User: The target is a BlaI/MecI/CopY family transcriptional regulator from Streptomycetaceae: MPSGLATRRRRPGTPGAEVLALLRSTRRALTARELLRSLGDDLAHSTVATVLSRMHDKGVLTRTKQGRSYAYAPVRTPRA

The starting antibody Fv is: VH: QVQLQQSAAELARPGASVKMSCKASGYTFTSHSIHWVKQRPGQGLEWIGYIYPGEGRTEYNQNFKDKTTLTADKSSSTAYMQLNSLTSEDSAVYYCARSQRHRGWDYWGQGTLVTVSA VL: DIVLTQSPASLAVSLGQRATISCRASESINVILGGDFNWFQQTPGQPPKLLIYGVSNLASGVPARFSGSGSGTDFSLNIHPMEEDDTAMYFCQQAQLGLYTFGGGTKLEIK

Modelled complex:
């Protein structure tokens, strides 16, 4: 039994986990700038951009060009 | 030993501008946003906006966007707020506060009193 | 903007009893993802002091008689037992999409 569940919900512990959770909670692709507005006022844009780029390179995210930046969304993987 | 030291009280006339400072010490200035808050006498708190000094990134409450300009000088670890086109409604104490990601605003300056009188 | 409505506006509590301050948001606050909710104490002539961050976490140096709870649109601050030093104004604060608002404040005093 999952008796070890926290008594309250916790925020994801890393920027990457937060990014993925935000992208999964919305129905559209988001840019690094849009994600930054939701992640907090103390996080560098470059940190978010690096996380997004790495997750894209690992096949976790897709991206589309929007002007001079990319918008990211989770990869929708069929069941194997 | 985190400290935010704000500049001295300002006395100004309607239509003028004032620029106040918030000097930070005891932490890495570029890694934390500085928020600004207005409090009129006997009244609540109004969020004005923040600056993230590491990138010069700002965000404003829409009600203050045309009233205020937030800047920061990394070399002196000082954030600034300029108030423009002063009216009596701008008479208040103005606070700066440091945010810590997901841990609220843990340190506040002592406040700068602005008095606008005709 | 998300409006925070605090109640009551003023509250008097006997020493040793429980004080409860409510804060209601006009829209749901996702305190796990993308949003935040905090409580501040302010004594006259002083800047606000952080009491609670992330709904229920005590800030450094804040005694355990303070506690926070809530989710969605309904949040509360509890003080038990009430002590003389707790006479102050109390403000809730939310953040959503990098935008902040405060509740109107609750004056708490000893009965």
């Amino acid at each position: 039994m999952p008796s070890g569940l926290a008594t309250r919900r916790r925020r994801p512990g890393t920027p990457g986990a937060e990014v993925l959770a935000l992208l999964r909670s919305t129905r559209r692709a988001l840019t690094a700038r849009e994600l930054l507005r939701s992640l907090g006022d103390d996080l560098a844009h470059s940190t978010v951009a690096t996380v997004l780029s790495r997750m894209h390179d690992k096949g976790v995210l897709t991206r589309t060009k929007q002007g001079r930046s990319y918008a990211y969304a989770p990869v929708r993987t069929p069941r194997a | 030993q985190v400290q935010l030291q704000q500049s001295a009280a300002e006395l100004a006339r309607p239509g003028a501008s004032v620029k106040m400072s918030c000097k930070a010490s005891g932490y890495t200035f570029t890694s934390h946003s500085i928020h600004w808050v207005k409090q009129r006498p006997g009244q609540g708190l109004e969020w004005i906006g923040y600056i993230y000094p590491g990138e010069g990134r700002t965000e404003y409450n829409q009600n203050f966007k045309d009233k205020t300009t937030l800047t920061a000088d990394k070399s002196s670890s000082t954030a600034y707020m300029q108030l423009n086109s002063l009216t009596s409604e701008d008479s208040a104490v103005y606070y700066c506060a440091r945010s810590q990601r997901h841990r609220g605003w843990d340190y506040w300056g002592q406040g700068t009193l602005v008095t606008v009188s005709a | 903007d998300i409006v925070l409505t605090q109640s009551p506006a003023s509250l008097a509590v006997s020493l040793g009893q429980r004080a409860t301050i409510s804060c209601r948001a006009s829209e749901s606050i996702n305190v796990i993802l993308g949003g935040d909710f905090n409580w501040f104490q302010q004594t006259p002539g002083q800047p606000p002091k952080l009491l609670i961050y992330g709904v229920s976490n005590l800030a450094s140096g804040v005694p355990a008689r303070f506690s926070g709870s809530g989710s969605g649109t309904d949040f509360s601050l509890n003080i038990h037992p009430m002590e003389e030093d707790d006479t102050a104004m109390y403000f809730c604060q939310q953040a959503q999409l990098g935008l902040y608002t405060f509740g109107g404040g609750t004056k708490l005093e000893i009965k």

Where do they meet?

Advisor: Structures and binding changes here come from computational prediction, not from experiment. Numbering is sequential along each chain, and residues without a VH or VL label are the target's.

The Fv sits on the G40–A44 loop and nearby helices. D41 hydrogen-bonds with VH S33, VH H35, VH S99 and VL Y100. Salt bridges join E18 to VH R101 and R37 to VH E59, while VL L33 rests against L22.

User: What happens with VH E55T and VL I32M?

Advisor: Predicted binding is reduced. In CDR-H2, VH E55 lies against A44 and H45 and bonds to the H45 backbone; the shorter threonine only grazes D41 and D42. VL M32 makes no lasting contact, and the pose moves, breaking the salt bridge between VH R101 and E18.

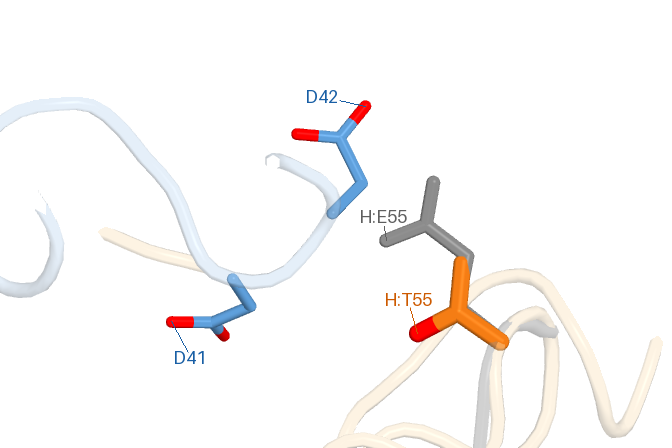
VH E55T near D41 and D42, with the old binder overlaid on the new pose (old side chain gray, new orange, target residues blue). Each close-up shows one of several predicted models, with close polar atoms joined by dashes; some don't hold up in repeat predictions, and the text doesn't count them.

User: And VH R101Q with VL S56R?

Advisor: A large predicted loss, with no reliable pose. VH R101, in CDR-H3, pairs with E18 and lies against L43, whereas VL S56 has no regular partner. Neutral glutamine cannot form that salt bridge, which is the likelier cause.

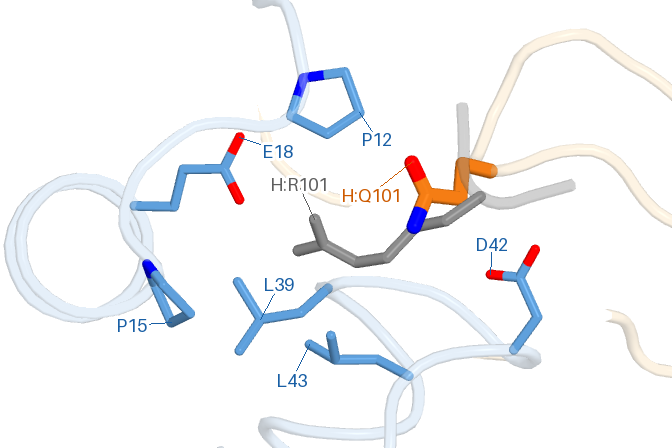
VH R101Q with E18, L39, D42 and L43.

User: What about VH Y50N and VH T58Q, both in CDR-H2?

Advisor: A predicted gain, so this mutant becomes the parent sequence. The VH Y50 ring leaves D41, and the VH S33 hydrogen bond now goes to that aspartate's side chain. VH Q58 adds a backbone hydrogen bond to R33. Less bulk may suit D41, but either substitution could be responsible.

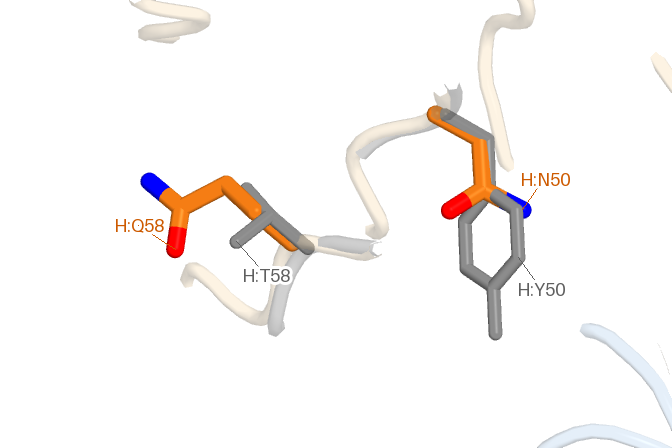
VH Y50N and VH T58Q, with the old binder overlaid on the new pose and no target residue near enough to show.

User: How do VH S33R and VH R103D fare?

Advisor: They are predicted to destabilize the complex greatly, leaving the pose uncertain. Aspartate at VH 103 should ease repulsion from R9, but VH S33, in CDR-H1, bonds closely with D41, where arginine may be too bulky.

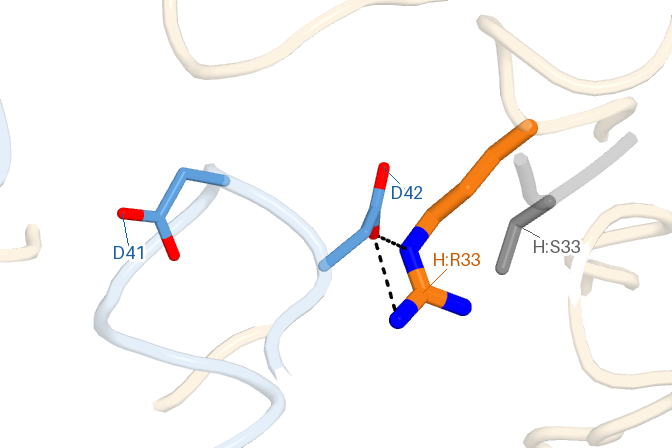
VH S33R beside D41 and D42.

User: What do VH E59Y, VL N57G and VL L97S do?

Advisor: Predicted binding is improved, and all three join the parent sequence. VH Y59 gives up salt bridges to R33 and R37 but still lies against R37. VL G57 lets go of R9, and VL S97 leaves L30 while keeping its backbone bond to R37. The pose adjusts, bringing VH Y52 against L43 and A44 and the VH S33 backbone to D42. The gain may come from this reseating.

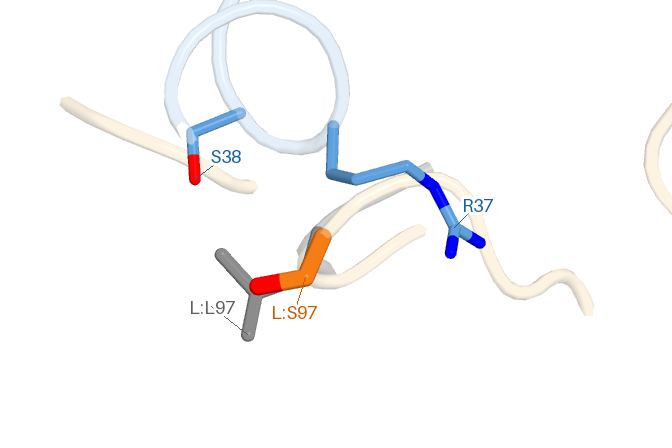
VL L97S near R37 and S38, with the old binder overlaid on the new pose.

User: And VH Y52F, VH S99K and VL D36S?

Advisor: Predicted binding is sharply reduced. VH K99 forms salt bridges with D41 and D42, but VH F52 loses A44, and VL S36, in CDR-L1, loses the aspartate's salt bridge to R11. VH S33 also drops its backbone-mediated bonds to the loop, so the new charge pairs apparently cannot compensate.

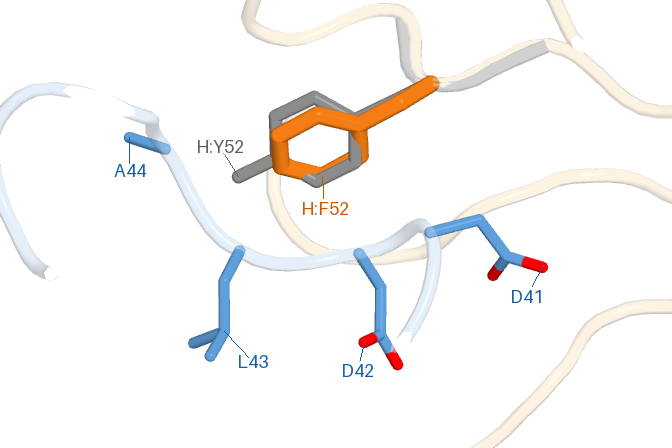
VH Y52F beside the D41–A44 loop.

User: What about VH R101I with VL I32L?

Advisor: The predicted loss is large, and no dependable pose emerges. In the parent sequence, VH R101 pairs with E18, bonds to the L39 backbone and lies along G40 and L43. Isoleucine offers neither charge nor side-chain hydrogen bonds, probably a greater change than swapping isomers at VL 32, beside R9 and R10.

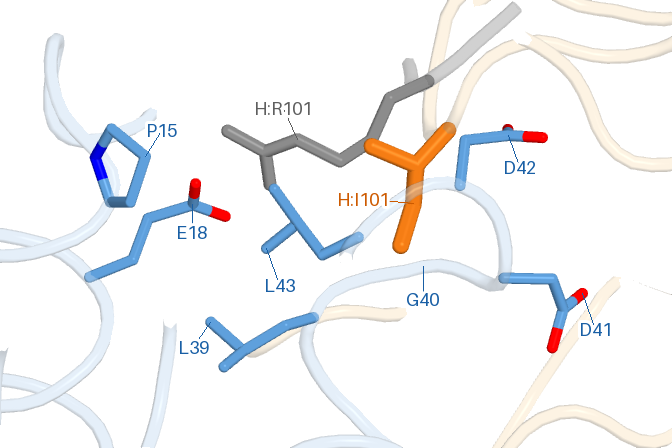
VH R101I near E18, L39 and L43, with the mutant overlaid on the parent's pose.

User: How about VH N50H, VH Y59E and VL L33F?

Advisor: This mutant is predicted to destabilize the complex strongly. VH N50 hydrogen-bonds to D41 in the current parent sequence, whereas histidine merely rests against it. VL F33 keeps A21 and L22 but loses P12. VH E59 restores a salt bridge to R37, yet VL S97 loses its backbone bond there.

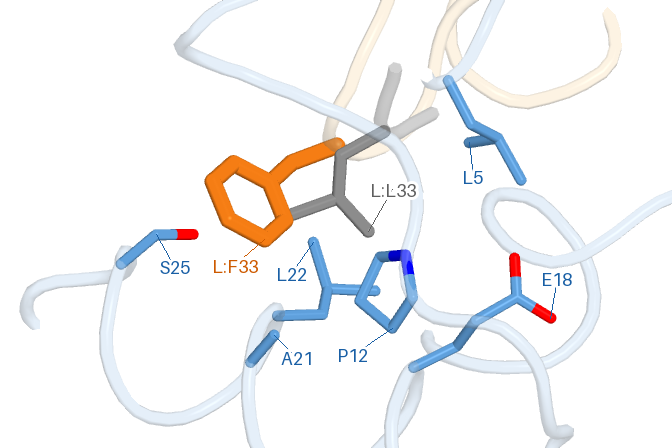
VL L33F with P12, A21 and L22.

User: And VH N50D, VL D36N and VL G98S?

Advisor: A large predicted loss. VH D50 pairs with R37 but puts negative charge beside D41, likely a repulsion. VL N36 cannot keep the R11 salt bridge, and VL S98, in CDR-L3, loses glycine's backbone bond to R37 as the pose moves.

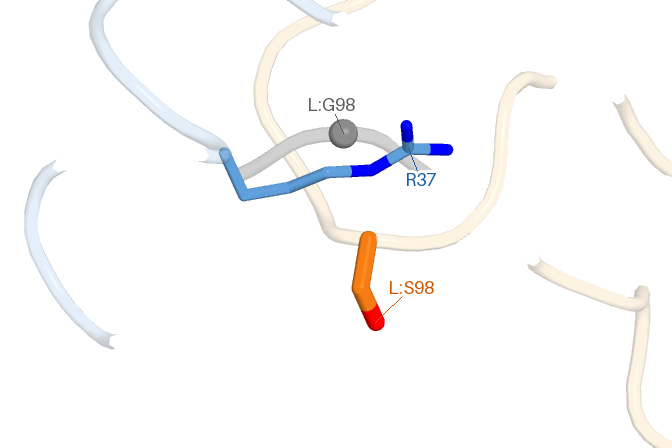
VL G98S beside R37, with the old binder overlaid on the new pose.

User: What follows from VH N50R, VH Y59W and VH R101L?

Advisor: Predicted binding is greatly reduced, with no trustworthy placement. Leucine cannot pair with E18, and larger side chains may crowd D41 and R37, though their effects cannot be separated.

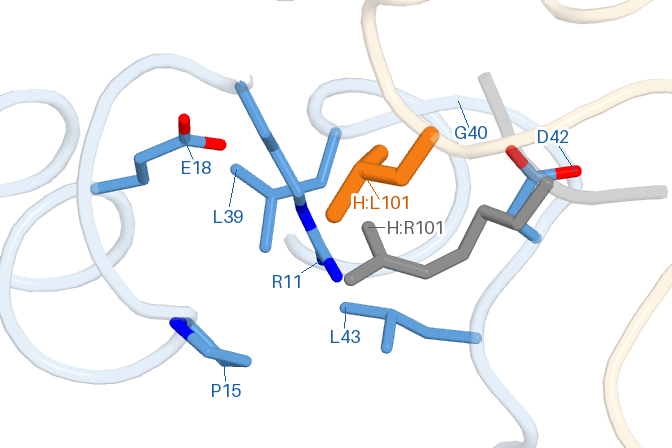
VH R101L with E18, L39 and L43.

User: And VH R101I with VL G34D?

Advisor: The complex is predicted to be much less stable, and its pose is unresolved. VL G34 only brushes L22 and S38, though aspartate might fit poorly there. The missing arginine, shared with other mutants that lose the pose, is the stronger suspect.

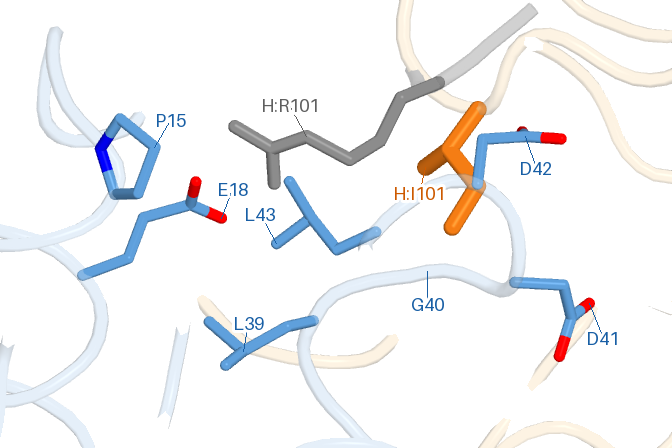
VH R101I near E18 and the L39–L43 stretch, with the mutant overlaid on the parent's pose.

User: What about VL L33H, VL D36I and VL Y100L?

Advisor: These bring a large predicted loss. VL L33 leaves its nonpolar patch of P12, A21 and L22 on becoming the more polar histidine. The aliphatic replacements cannot make the VL D36 salt bridge to R11 or the VL Y100 hydrogen bond to D41, and the Fv shifts.

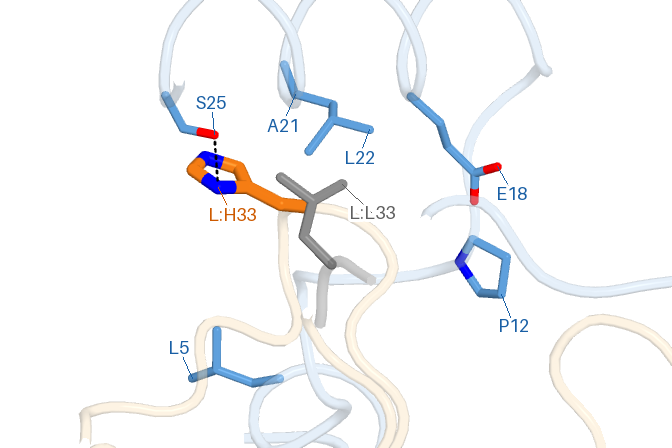
VL L33H near P12, A21 and L22.

User: How do VH N50Y, VH H102G and VL D36V compare?

Advisor: Predicted binding is much reduced. VH H102, in CDR-H3, lies against and hydrogen-bonds to R11 and E18, and glycine has no side chain to do so. VL V36 also releases R11, while VH Y50 touches D41 without asparagine's hydrogen bond.

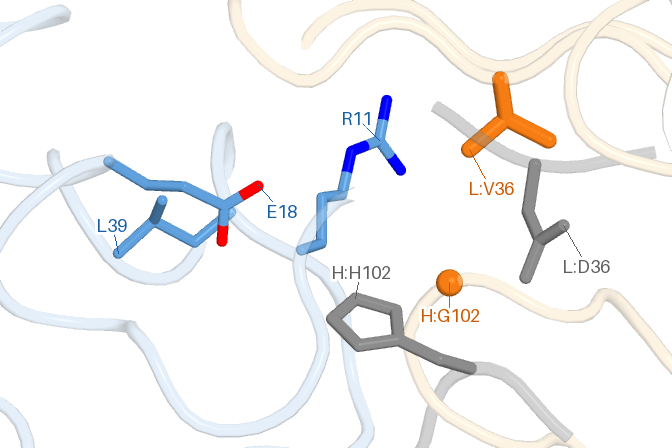
VH H102G and VL D36V with R11, E18 and L39.

User: And VL D36M with VL S97R?

Advisor: A predicted loss. Neutral VL M36 only skims R11. VL R97 loses the backbone bond to R37, perhaps because the two arginines repel, and VH R101 loses its bond to L39.

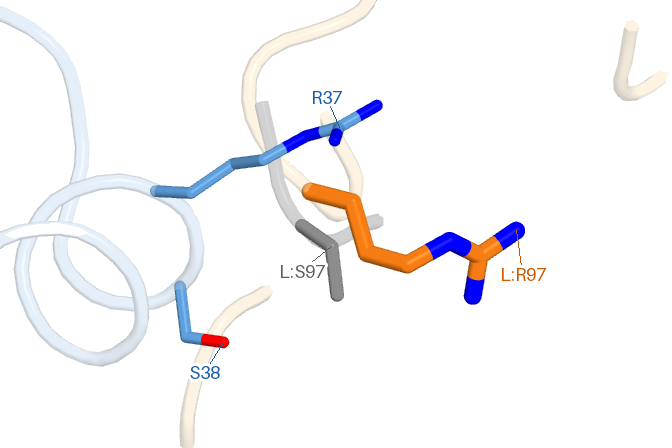
VL S97R beside R37 and S38.

User: What do VH Q100Y, VH H102G and VL S97L give?

Advisor: They are predicted to destabilize the complex markedly. VL L97 keeps the backbone bond to R37, but VH G102 abandons R11 and E18. VH Y100 presses on D41 in a shifted pose where VH S33 and VH N50 lose their bonds to it, suggesting crowding.

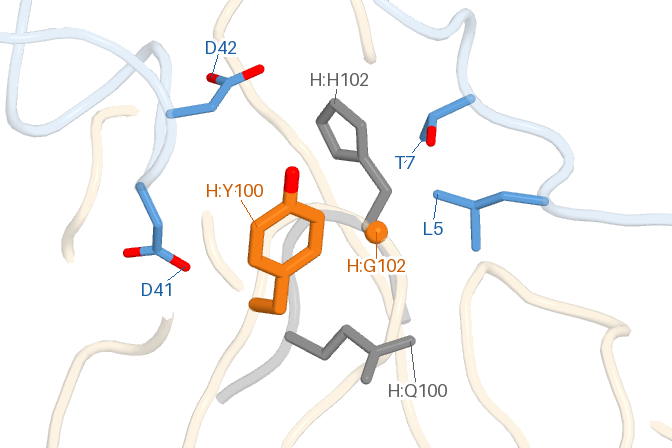
VH H102G and VH Q100Y with T7, D41 and D42, the old binder overlaid on the new pose.

User: What about VH Y59F and VH S99G?

Advisor: Predicted binding is essentially unchanged, and the parent sequence stays. VH F59 lies against R33, L36 and R37, so the tyrosine hydroxyl seems dispensable. VH G99 loses serine's bond to D42, and VH N50 releases D41, but new bonds from VH S33 and VH H35 to D41 may compensate.

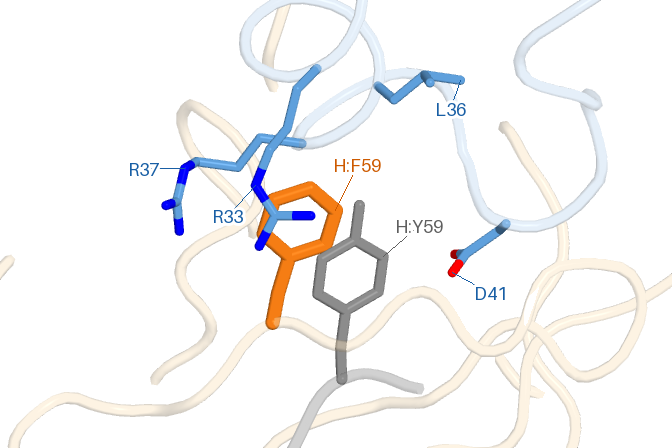
VH Y59F with R33, L36, R37 and D41.

User: And VL I32L with VL D36T?

Advisor: Predicted binding is reduced. VL L32 still lies against R9 and R10, but VL T36 cannot form the R11 salt bridge, and VH H102 no longer packs against E18. The missing charge is the likelier explanation.

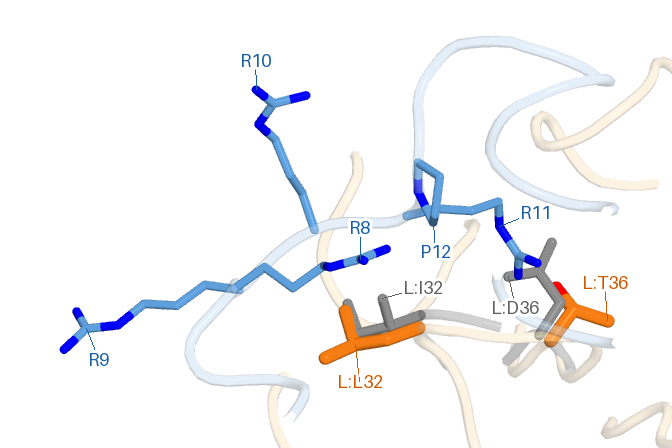
VL I32L and VL D36T beside R8–P12.

User: Which design is best overall?

Advisor: The one carrying VH Y50N, VH T58Q, VH E59Y, VL N57G and VL L97S. It shows a large predicted gain over the start, with moderate confidence in the modelled interface: VH: QVQLQQSAAELARPGASVKMSCKASGYTFTSHSIHWVKQRPGQGLEWIGNIYPGEGRQYYNQNFKDKTTLTADKSSSTAYMQLNSLTSEDSAVYYCARSQRHRGWDYWGQGTLVTVSA VL: DIVLTQSPASLAVSLGQRATISCRASESINVILGGDFNWFQQTPGQPPKLLIYGVSGLASGVPARFSGSGSGTDFSLNIHPMEEDDTAMYFCQQAQSGLYTFGGGTKLEIK

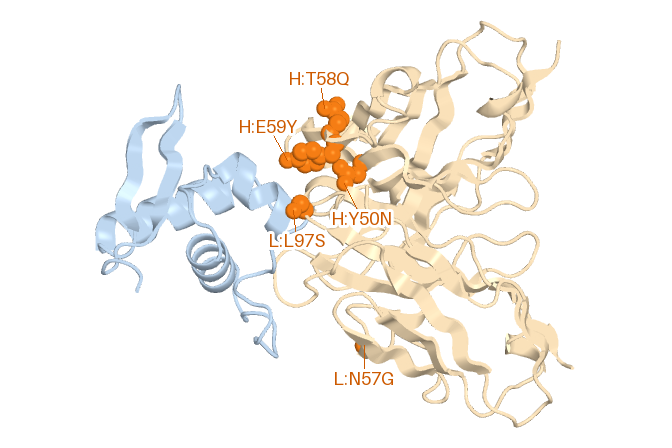
The final complex, with the target pale blue, the binder pale orange and side chains that differ from the start as orange spheres.

User: What does this target want from a binder?

Advisor: Every mutant combines substitutions, so individual roles are inferred. The predictions favor arginine at VH 101 facing E18, histidine at VH 102 spanning R11 and E18, and aspartate at VL 36 pairing with R11.

Around D41 and D42, they favor neutral hydrogen-bonding groups: serine at VH 33, asparagine at VH 50 and tyrosine at VL 100, with a small residue at VH 99. VH Y52 and VH E55 cover the loop's far end. R37 suits an aromatic ring at VH 59 and backbone bonds from VL S97 and VL G98, while the P12, A21 and L22 patch suits leucine at VL 33.

They disfavor removing the charge at VH 101 or VL 36, trimming VH 102 to glycine, and putting bulky or charged side chains beside D41. An extra salt bridge does not by itself ensure a predicted gain.